# Editing a minibinder against a hemerythrin HHE domain protein

The target was a hemerythrin HHE cation binding domain-containing protein from Flavobacteriaceae, possibly a single domain of it, and the binder was a 92-residue minibinder.

Target sequence: MENKAHHYRYIEWKSPDEMHFSSLQWKSELNFIKDEHRFFEDMLKEYTMPIIESQLFTVVRELIQQLDHSRKDLVLLEQKVNDHSNRLQKLLEDIDTPREGRIYRDEHKILLNEVIHFSRQYKRLKKDIFEAVTKALKQQRQKRLLPKE

Starting binder sequence: MTKKERYKEWVDKLVDLIKESKKSNPDSEKHRKKFRKSAEKIIKEMAKEFSPDGVKTVFLFLILELSNDGLFDEDDEALFIILDIIEEVLEE

In silico complex, binder last:
């Protein structure tokens, strides 16, 4: 094992206890993202849509669709992380043998990749929401500065 | 302290600053300068604790909080001063 141990990332060699702790951190982060989904949905539908001009309408509508897709993905990922966390906890309570370490590592690695992928896409979505909302605000401000009444 | 609670703490600081701004004469140059200085201090401290994504998230929460409280005004110069500061801080 020593010949290849230094090729792998530290996450691949974490103990079952460390992997369990990481999964609990994922649960906490995903739960916060669930709150953010609600806030951003309200932001786009209740605040942004009423003030935008036609040029932003398609962009904001697409962001609402992307947010809905992100919410559905979150439900599935949250379920997987919860099941993983519960399974690891039971195995840690019942077994203290090396044979179970392979099961934990393989499952944890797959989930880690899914969490990373979701987080990257979600971070991009938040950036796009910020840009659309701030552009809407600036357009609304500029429209008010022009004589209209 | 949870991530949600930390975000809310910063949102509340900015909401309080905006509320105080609305009690004063918002058209005075002295008032705008004081508000900008106070907001800049808050945002720079926030940027030490959060990533650029976190700072942007706080701003979006601020807009929603103001809207939900009925304090949001599309004409609110205070909000645009905050946005300008955020864009300046995150540009670097």
């Amino acid at each position: 094992m020593e010949n290849k141990a230094h090729h792998y990332r530290y996450i691949e060699w974490k103990s079952p206890d460390e992997m369990h702790f990481s999964s609990l951190q994922w649960k906490s982060e995903l739960n916060f993202i669930k709150d953010e989904h609600r806030f951003f949905e309200d932001m786009l539908k209740e605040y942004t849509m009423p003030i935008i001009e036609s040029q932003l309408f398609t962009v904001v509508r697409e962001l609402i669709q992307q947010l809905d897709h992100s919410r559905k993905d979150l439900v599935l990922l949250e379920q997987k992380v919860n099941d993983h966390s519960n399974r690891l906890q039971k195995l840690l309570e019942d077994i203290d043998t090396p044979r179970e370490g392979r099961i934990y590592r393989d499952e944890h690695k797959i989930l880690l990749n899914e969490v990373i992928h979701f987080s990257r896409q979600y971070k991009r979505l938040k950036k796009d929401i910020f840009e659309a909302v701030t552009k809407a605000l600036k357009q609304q401000r500029q429209k008010r500065l022009l004589p209209k009444e | 302290m949870t991530k949600k609670e930390r975000y809310k703490e910063w949102v509340d600081k900015l909401v309080d600053l905006i509320k105080e701004s609305k009690k004063s004469n918002p058209d005075s140059e002295k008032h705008r300068k004081k508000f900008r200085k106070s907001a800049e201090k808050i945002i720079k401290e926030m940027a030490k604790e959060f990533s650029p994504d976190g700072v942007k998230t706080v701003f979006l929460f601020l807009i929603l909080e103001l809207s939900n409280d009925g304090l949001f005004d599309e004409d609110d110069e205070a909000l645009f001063i905050i946005l300008d500061i955020i864009e300046e801080v995150l540009e670097e």

The site lay on target helices, where hydrophobic residues such as F32, F39, F40, M43, Y47, F130 and L137 were bordered by acids (E29, D35) and bases (K123, K138, R141, R144). Binder helix 1 lay near target F32, helix 3 crossed the hydrophobic center, and helix 4 ran past target T134 toward R144.

All structures and binding effects described here are computed predictions, not experimental findings. Each trial edited the reference, meaning the best design so far, and was compared with it. Edits were carried forward only when a trial became the new reference.

## Trial 1: L79F/L83A

On binder helix 4, L79 grazed target L137 and L83 rested against target T134. L79F/L83A was predicted to be very damaging. No reliable bound arrangement emerged, so contacts could not explain the result.

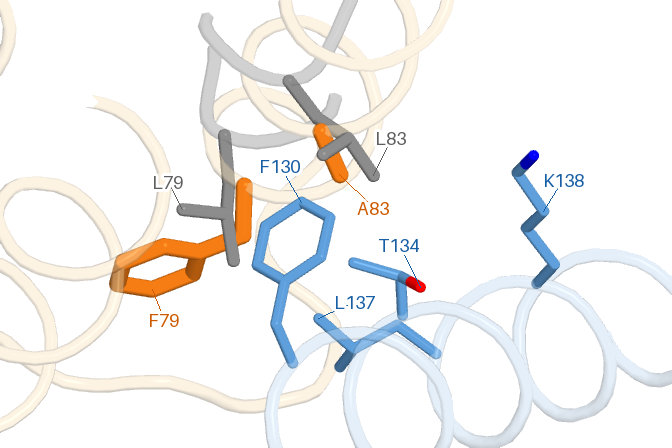
L79F/L83A near target F130, T134 and L137, with old side chains gray, new ones orange and target residues blue. These views use one predicted model apiece and draw its polar contacts as dashes; the description keeps to bonds found in a majority of the models.

## Trial 2: K3R/L60V

Binder K3, on helix 1, paired with target E29 and touched F32, while binder L60, on helix 3, lay against target F40, F130 and V133. Predicted binding was reduced by K3R/L60V. Arginine kept the lysine's partners, but valine traded target V133 for M43. The shorter side chain may have filled this hydrophobic center less well.

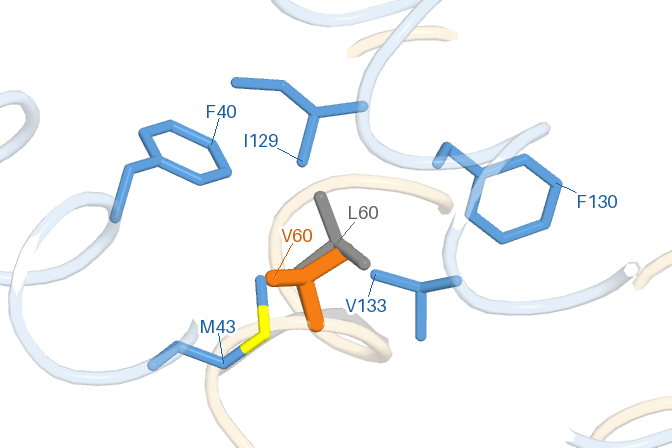
L60V among target F40, M43, F130 and V133.

## Trial 3: L60E/L83M

L60E/L83M replaced the same central leucine and the one against target T134. Predicted affinity decreased sharply. Methionine reached further, to target L137 and K138, and glutamate hydrogen-bonded to the backbone of target F130. That bond probably could not repay the cost of burying a charge among target F40, M43 and F130.

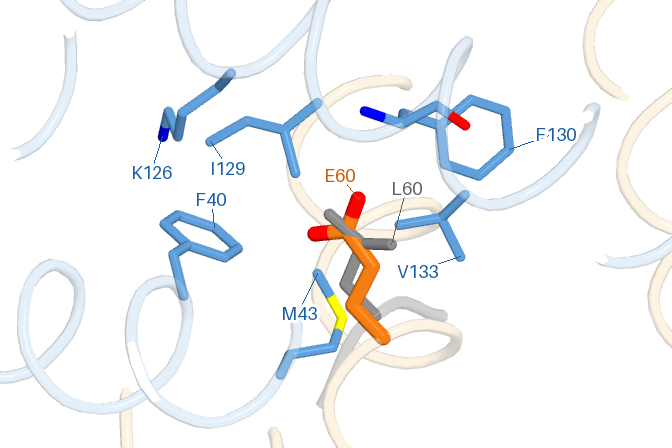
L60E among target F40, M43 and F130.

## Trial 4: F59W/F80E

Binder F59, on helix 3, touched target F130, T134 and L137, and binder F80, on helix 4, touched target L137 and R141. F59W/F80E was computed to be highly unfavorable. Tryptophan hydrogen-bonded to T134, and glutamate formed a salt bridge with R141 but left L137. Lost hydrophobic cover or the larger ring may have outweighed these polar gains.

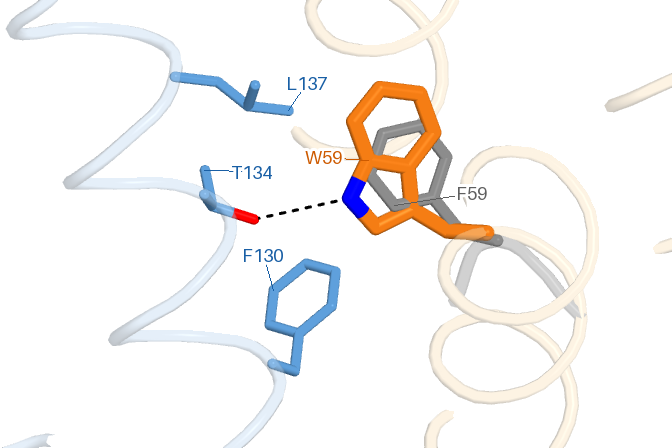
F59W beside target F130, T134 and L137.

## Trial 5: F80L/L83Y

F80L/L83Y shrank the side chain over target L137 and R141 and enlarged the one against target T134. The pair was predicted to be very harmful. Both new residues reached target K138, and tyrosine also met target F130, but binder E87 lost its salt bridge to K138 and binder K3 its bridge to target E29. The tyrosine may have been too bulky here.

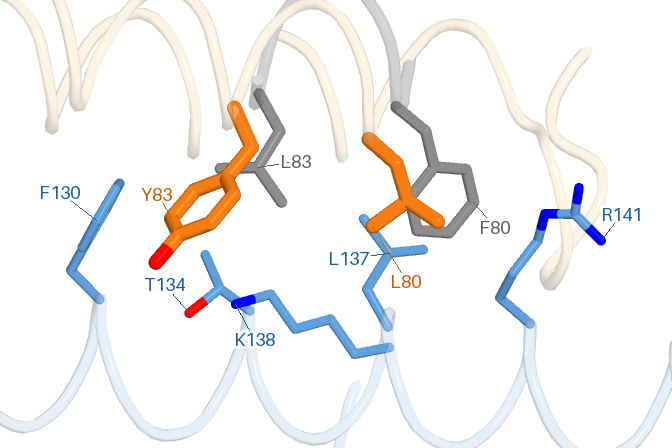
F80L/L83Y near target F130, T134, L137, K138 and R141.

## Trial 6: K3R/D76E/F80L

Binder D76, on helix 4, had no lasting target contact, whereas K3 paired with target E29 and F80 covered target L137 and R141. Predicted binding was improved by K3R/D76E/F80L, and this design became the reference.

Binder R3 kept the same partners, and L80 added target K138. Binder E76 touched target L137 and formed a salt bridge with R144, plausibly because glutamate reaches further than aspartate. No edit could be credited alone, but the presence of K3R and F80L here cast suspicion on their earlier companions, L60V and L83Y.

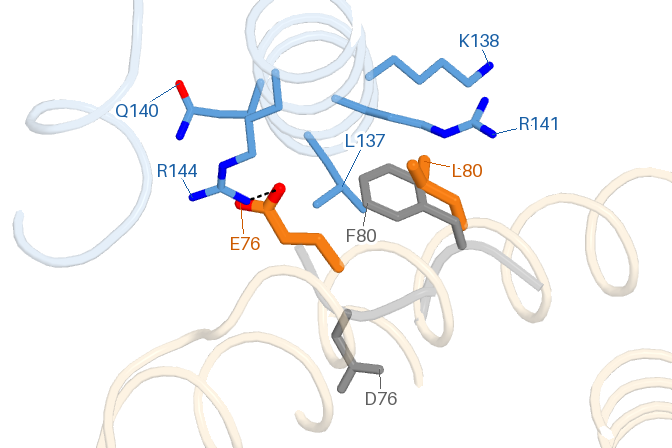
D76E/F80L near target L137, K138, R141 and R144.

## Trial 7: I63V/L64Y

On binder helix 3, I63 contacted target M43 and Y47, and L64 contacted target F39 and M43. With I63V/L64Y, predicted binding was essentially unchanged, and the reference stayed. Valine lost M43, while tyrosine kept both partners and added target D42. A small loss and a small gain may have cancelled.

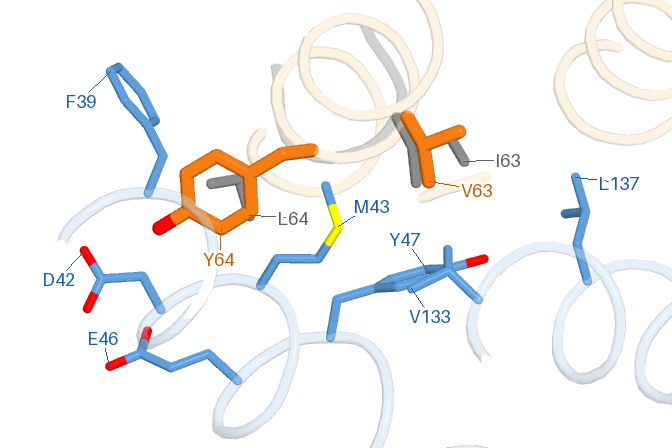
I63V/L64Y beside target F39, D42, M43 and Y47.

## Trial 8: K4F/E77Q

Binder K4, on helix 1, now only brushed target F32 and D35, while binder E77, on helix 4, formed a salt bridge with target R141. K4F/E77Q was predicted to be advantageous and became the reference.

Phenylalanine settled against target F32, D35, E36 and F39, and binder T57 gained target F39 and F40. Glutamine kept only a faint contact with R141. The ring's cover of an aromatic patch was the likelier source of the gain, although the edits were not separated.

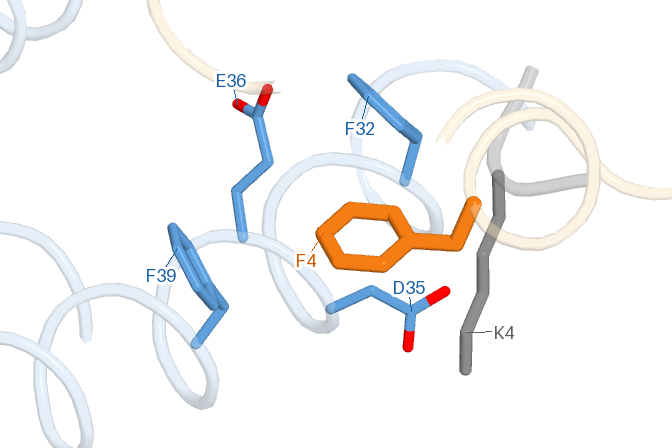
K4F against target F32, D35, E36 and F39.

## Trial 9: K56L/D84E

Binder K56, on helix 3, leaned on target F130, and D84, on helix 4, had no persistent target partner. Predicted affinity decreased with K56L/D84E. Leucine still touched F130 and glutamate found no partner, while binder T57 lost target F39. These modest shifts offered no clear explanation.

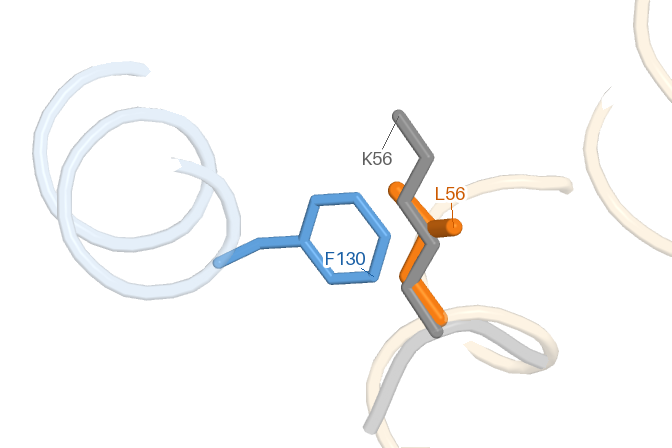
K56L beside target F130.

## Trial 10: S51G/K56L

S51G/K56L changed a binder loop serine without regular target contact, along with the lysine on target F130. The combination was computed to be strongly unfavorable. Leucine retained F130 and glycine stayed off the target, but binder L71 lost target Y47 and binder L80 lost target L137. A more flexible loop may have unsettled the helices.

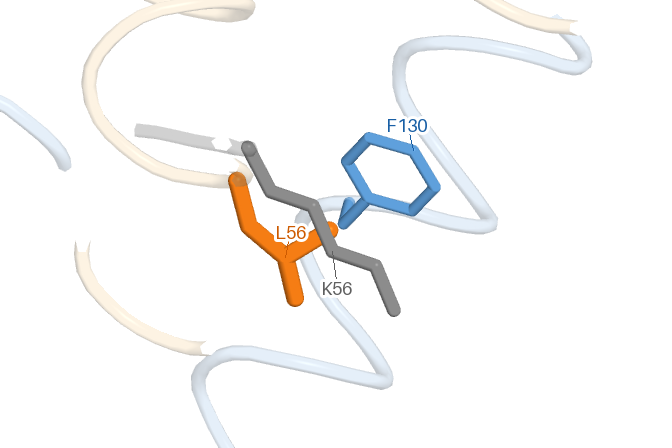
K56L next to target F130.

## Trial 11: F4K/K56L

F4K/K56L returned lysine to the position covering target F32, D35, E36 and F39, and again replaced the lysine on target F130. This was predicted to be harmful. Binder K4 held only F32, binder T57 lost target F39 and F40, and L56 stayed on F130. The lost packing was consistent with a useful ring at position 4, though K56L could also have been responsible.

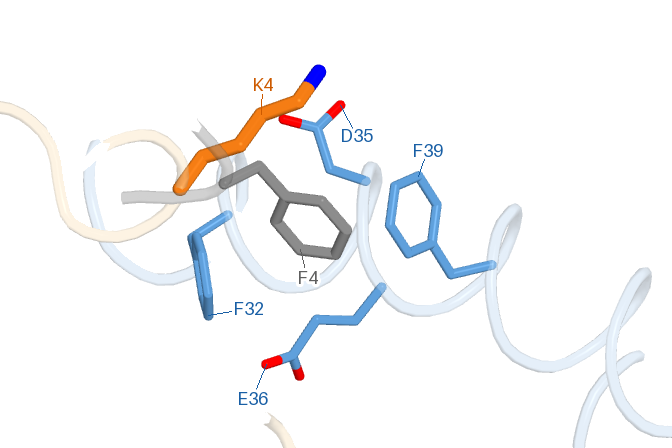
F4K near target F32, D35, E36 and F39.

## Trial 12: F4R/L83N

Binder F4 covered the patch around target F32, and binder L83 now touched both target F130 and T134. F4R/L83N greatly reduced predicted binding. Arginine kept target F32 and F39 and formed a salt bridge with D35, while asparagine lost F130. Polar side chains probably covered these aromatic surfaces poorly, despite the new charge pair.

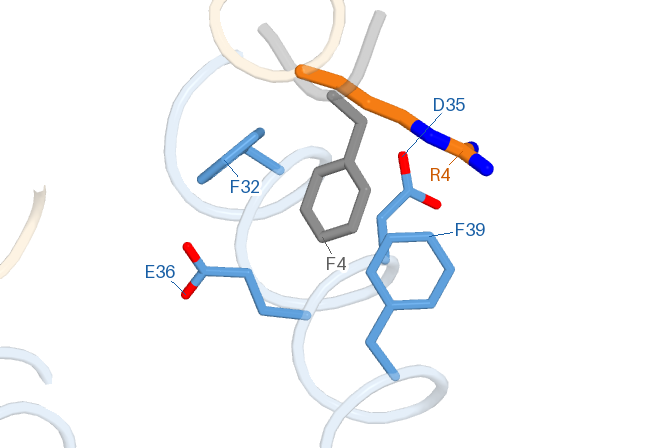
F4R near target F32, D35, E36 and F39.

## Trial 13: K56L/T57S/L64H

Along binder helix 3, K56 touched target F130, T57 touched target F39 and F40, and L64 touched target F39, D42 and M43. K56L/T57S/L64H was predicted to be damaging. Leucine added target K127, and histidine hydrogen-bonded to D42. Serine left both phenylalanines for hydrogen bonds with target E36 and K126, suggesting that threonine's methyl group had supported the packing.

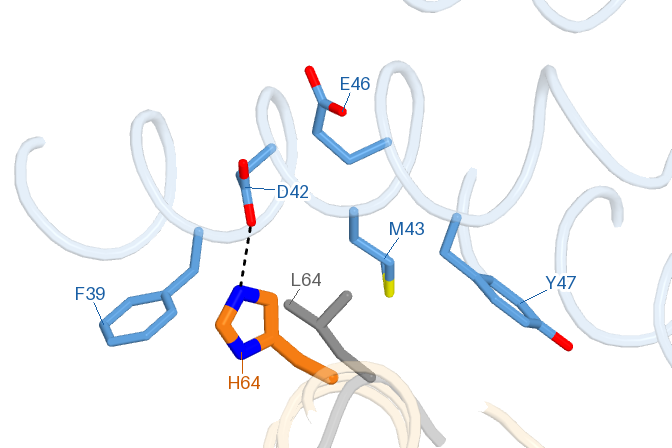
L64H beside target F39, D42 and M43.

## Trial 14: T57S/I63V/L79F

Binder T57 lay on target F39 and F40, I63 on target M43 and Y47, and L79 on target L137. Predicted affinity decreased steeply with T57S/I63V/L79F. Serine again turned to polar partners, valine added target V133, and phenylalanine remained on L137. Binder L71 lost target Y47 and its backbone hydrogen bond to target R144, perhaps because the ring at 79 displaced the nearby loop.

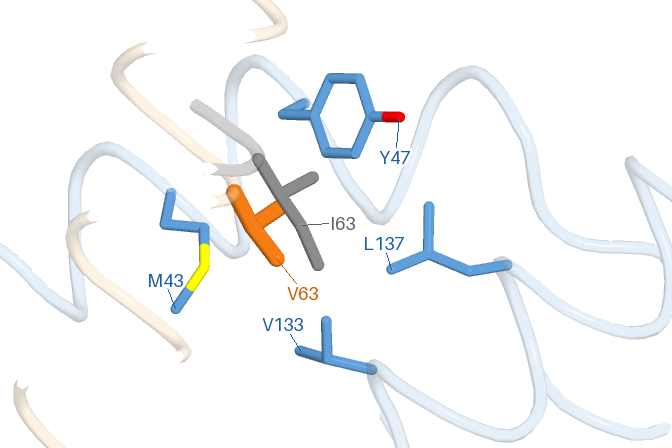
I63V among target M43, Y47 and V133.

## Trial 15: D53W/I63F

On binder helix 3, D53 rested against target K123, and I63 against target M43 and Y47. D53W/I63F was computed to be markedly unfavorable. Tryptophan added target K126 and K127, and phenylalanine added target V133 and L137. However, binder T57 lost target F39 and F40, and binder F59 lost target T134, so the large rings may have shifted the helix.

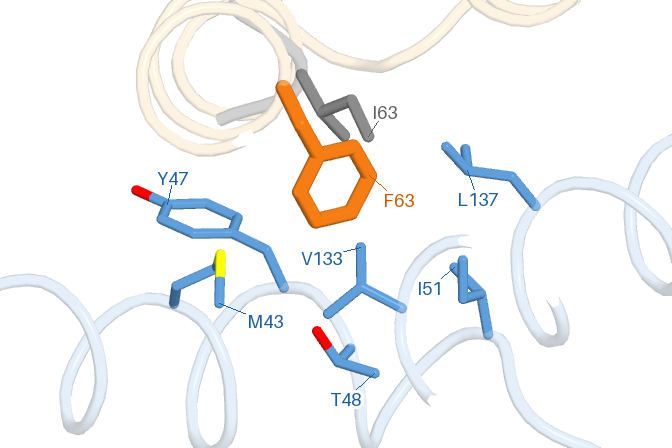
I63F among target M43, Y47, V133 and L137.

## Trial 16: T57S/L83A/E91D

Binder T57 contacted target F39 and F40, L83 contacted target F130 and T134, and E91, on helix 4, had no stable target contact. Predicted binding was reduced by T57S/L83A/E91D. Serine bonded to target E36 and K126, alanine scarcely reached leucine's partners, and aspartate remained unengaged. Binder L60 also lost target F39 and F130, suggesting that the smaller side chains loosened the center.

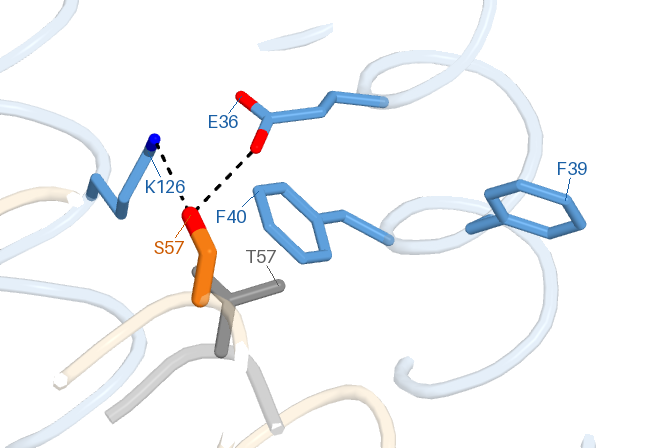
T57S near target E36, F39, F40 and K126.

## Trial 17: L71V/L83P

Binder L71, in a loop, touched target Y47 and hydrogen-bonded through its backbone to target R144, while L83 lay on target F130 and T134. L71V/L83P was predicted to be severely damaging. Valine lost contact with the target, and proline kept only T134. Lacking a backbone NH, proline may also have distorted helix 4.

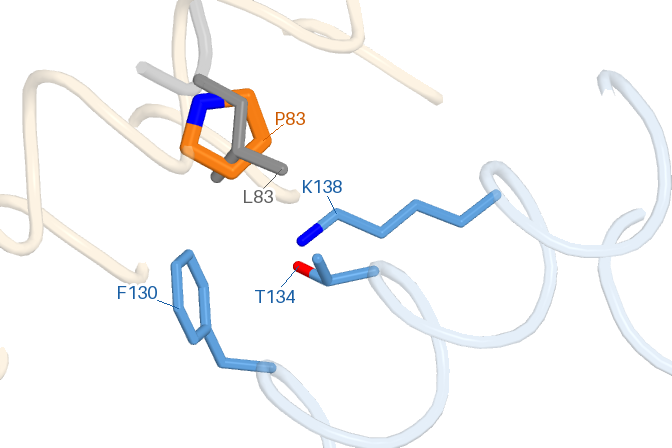
L83P near target F130, T134 and K138.

## The best design

The best design came from trial 8 and carried K3R/K4F/D76E/E77Q/F80L. Its predicted binding was greatly improved over the start, and its interface was modelled with confidence.

Final binder sequence: MTRFERYKEWVDKLVDLIKESKKSNPDSEKHRKKFRKSAEKIIKEMAKEFSPDGVKTVFLFLILELSNDGLFDEDEQALLIILDIIEEVLEE

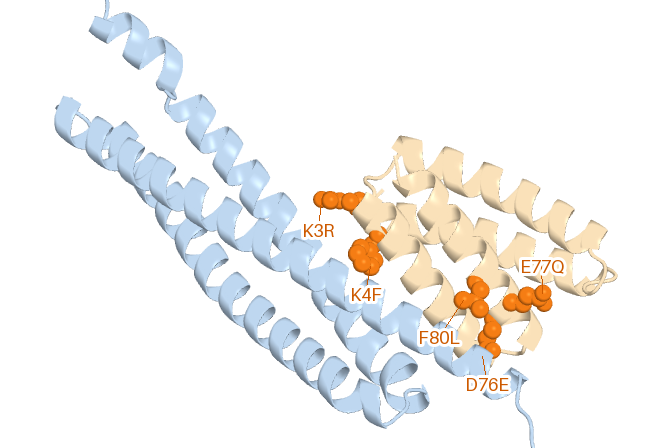
The final complex, with the target pale blue, the binder pale orange and side chains differing from the start as orange spheres.

## What this target wants from a binder

The predictions favored a hydrophobic center supplied by binder helix 3: leucine at 60 against target F39, F40, F130 and V133, threonine at 57 beside it, and medium-sized aliphatic residues at 63 and 64 over target M43. Valine at 63 and tyrosine at 64 were tolerated together. Around this center, the favored design placed phenylalanine at 4 over target F32 and F39, and leucines at 71 on target Y47, at 79 and 80 on L137, and at 83 on F130 and T134.

Charge suited the rim, with binder R3 pairing with target E29, binder D73 with target R141, and binder E76 with target R144.

The predictions disfavored designs with a buried charge or a shorter side chain at 60, larger rings at 53, 59, 63 or 79, serine at 57, leucine at 56, or any tested replacement of L83. Because edits always came in groups, these cautions remain inferences. Added hydrogen bonds and salt bridges generally did not compensate for disturbed hydrophobic packing in the models.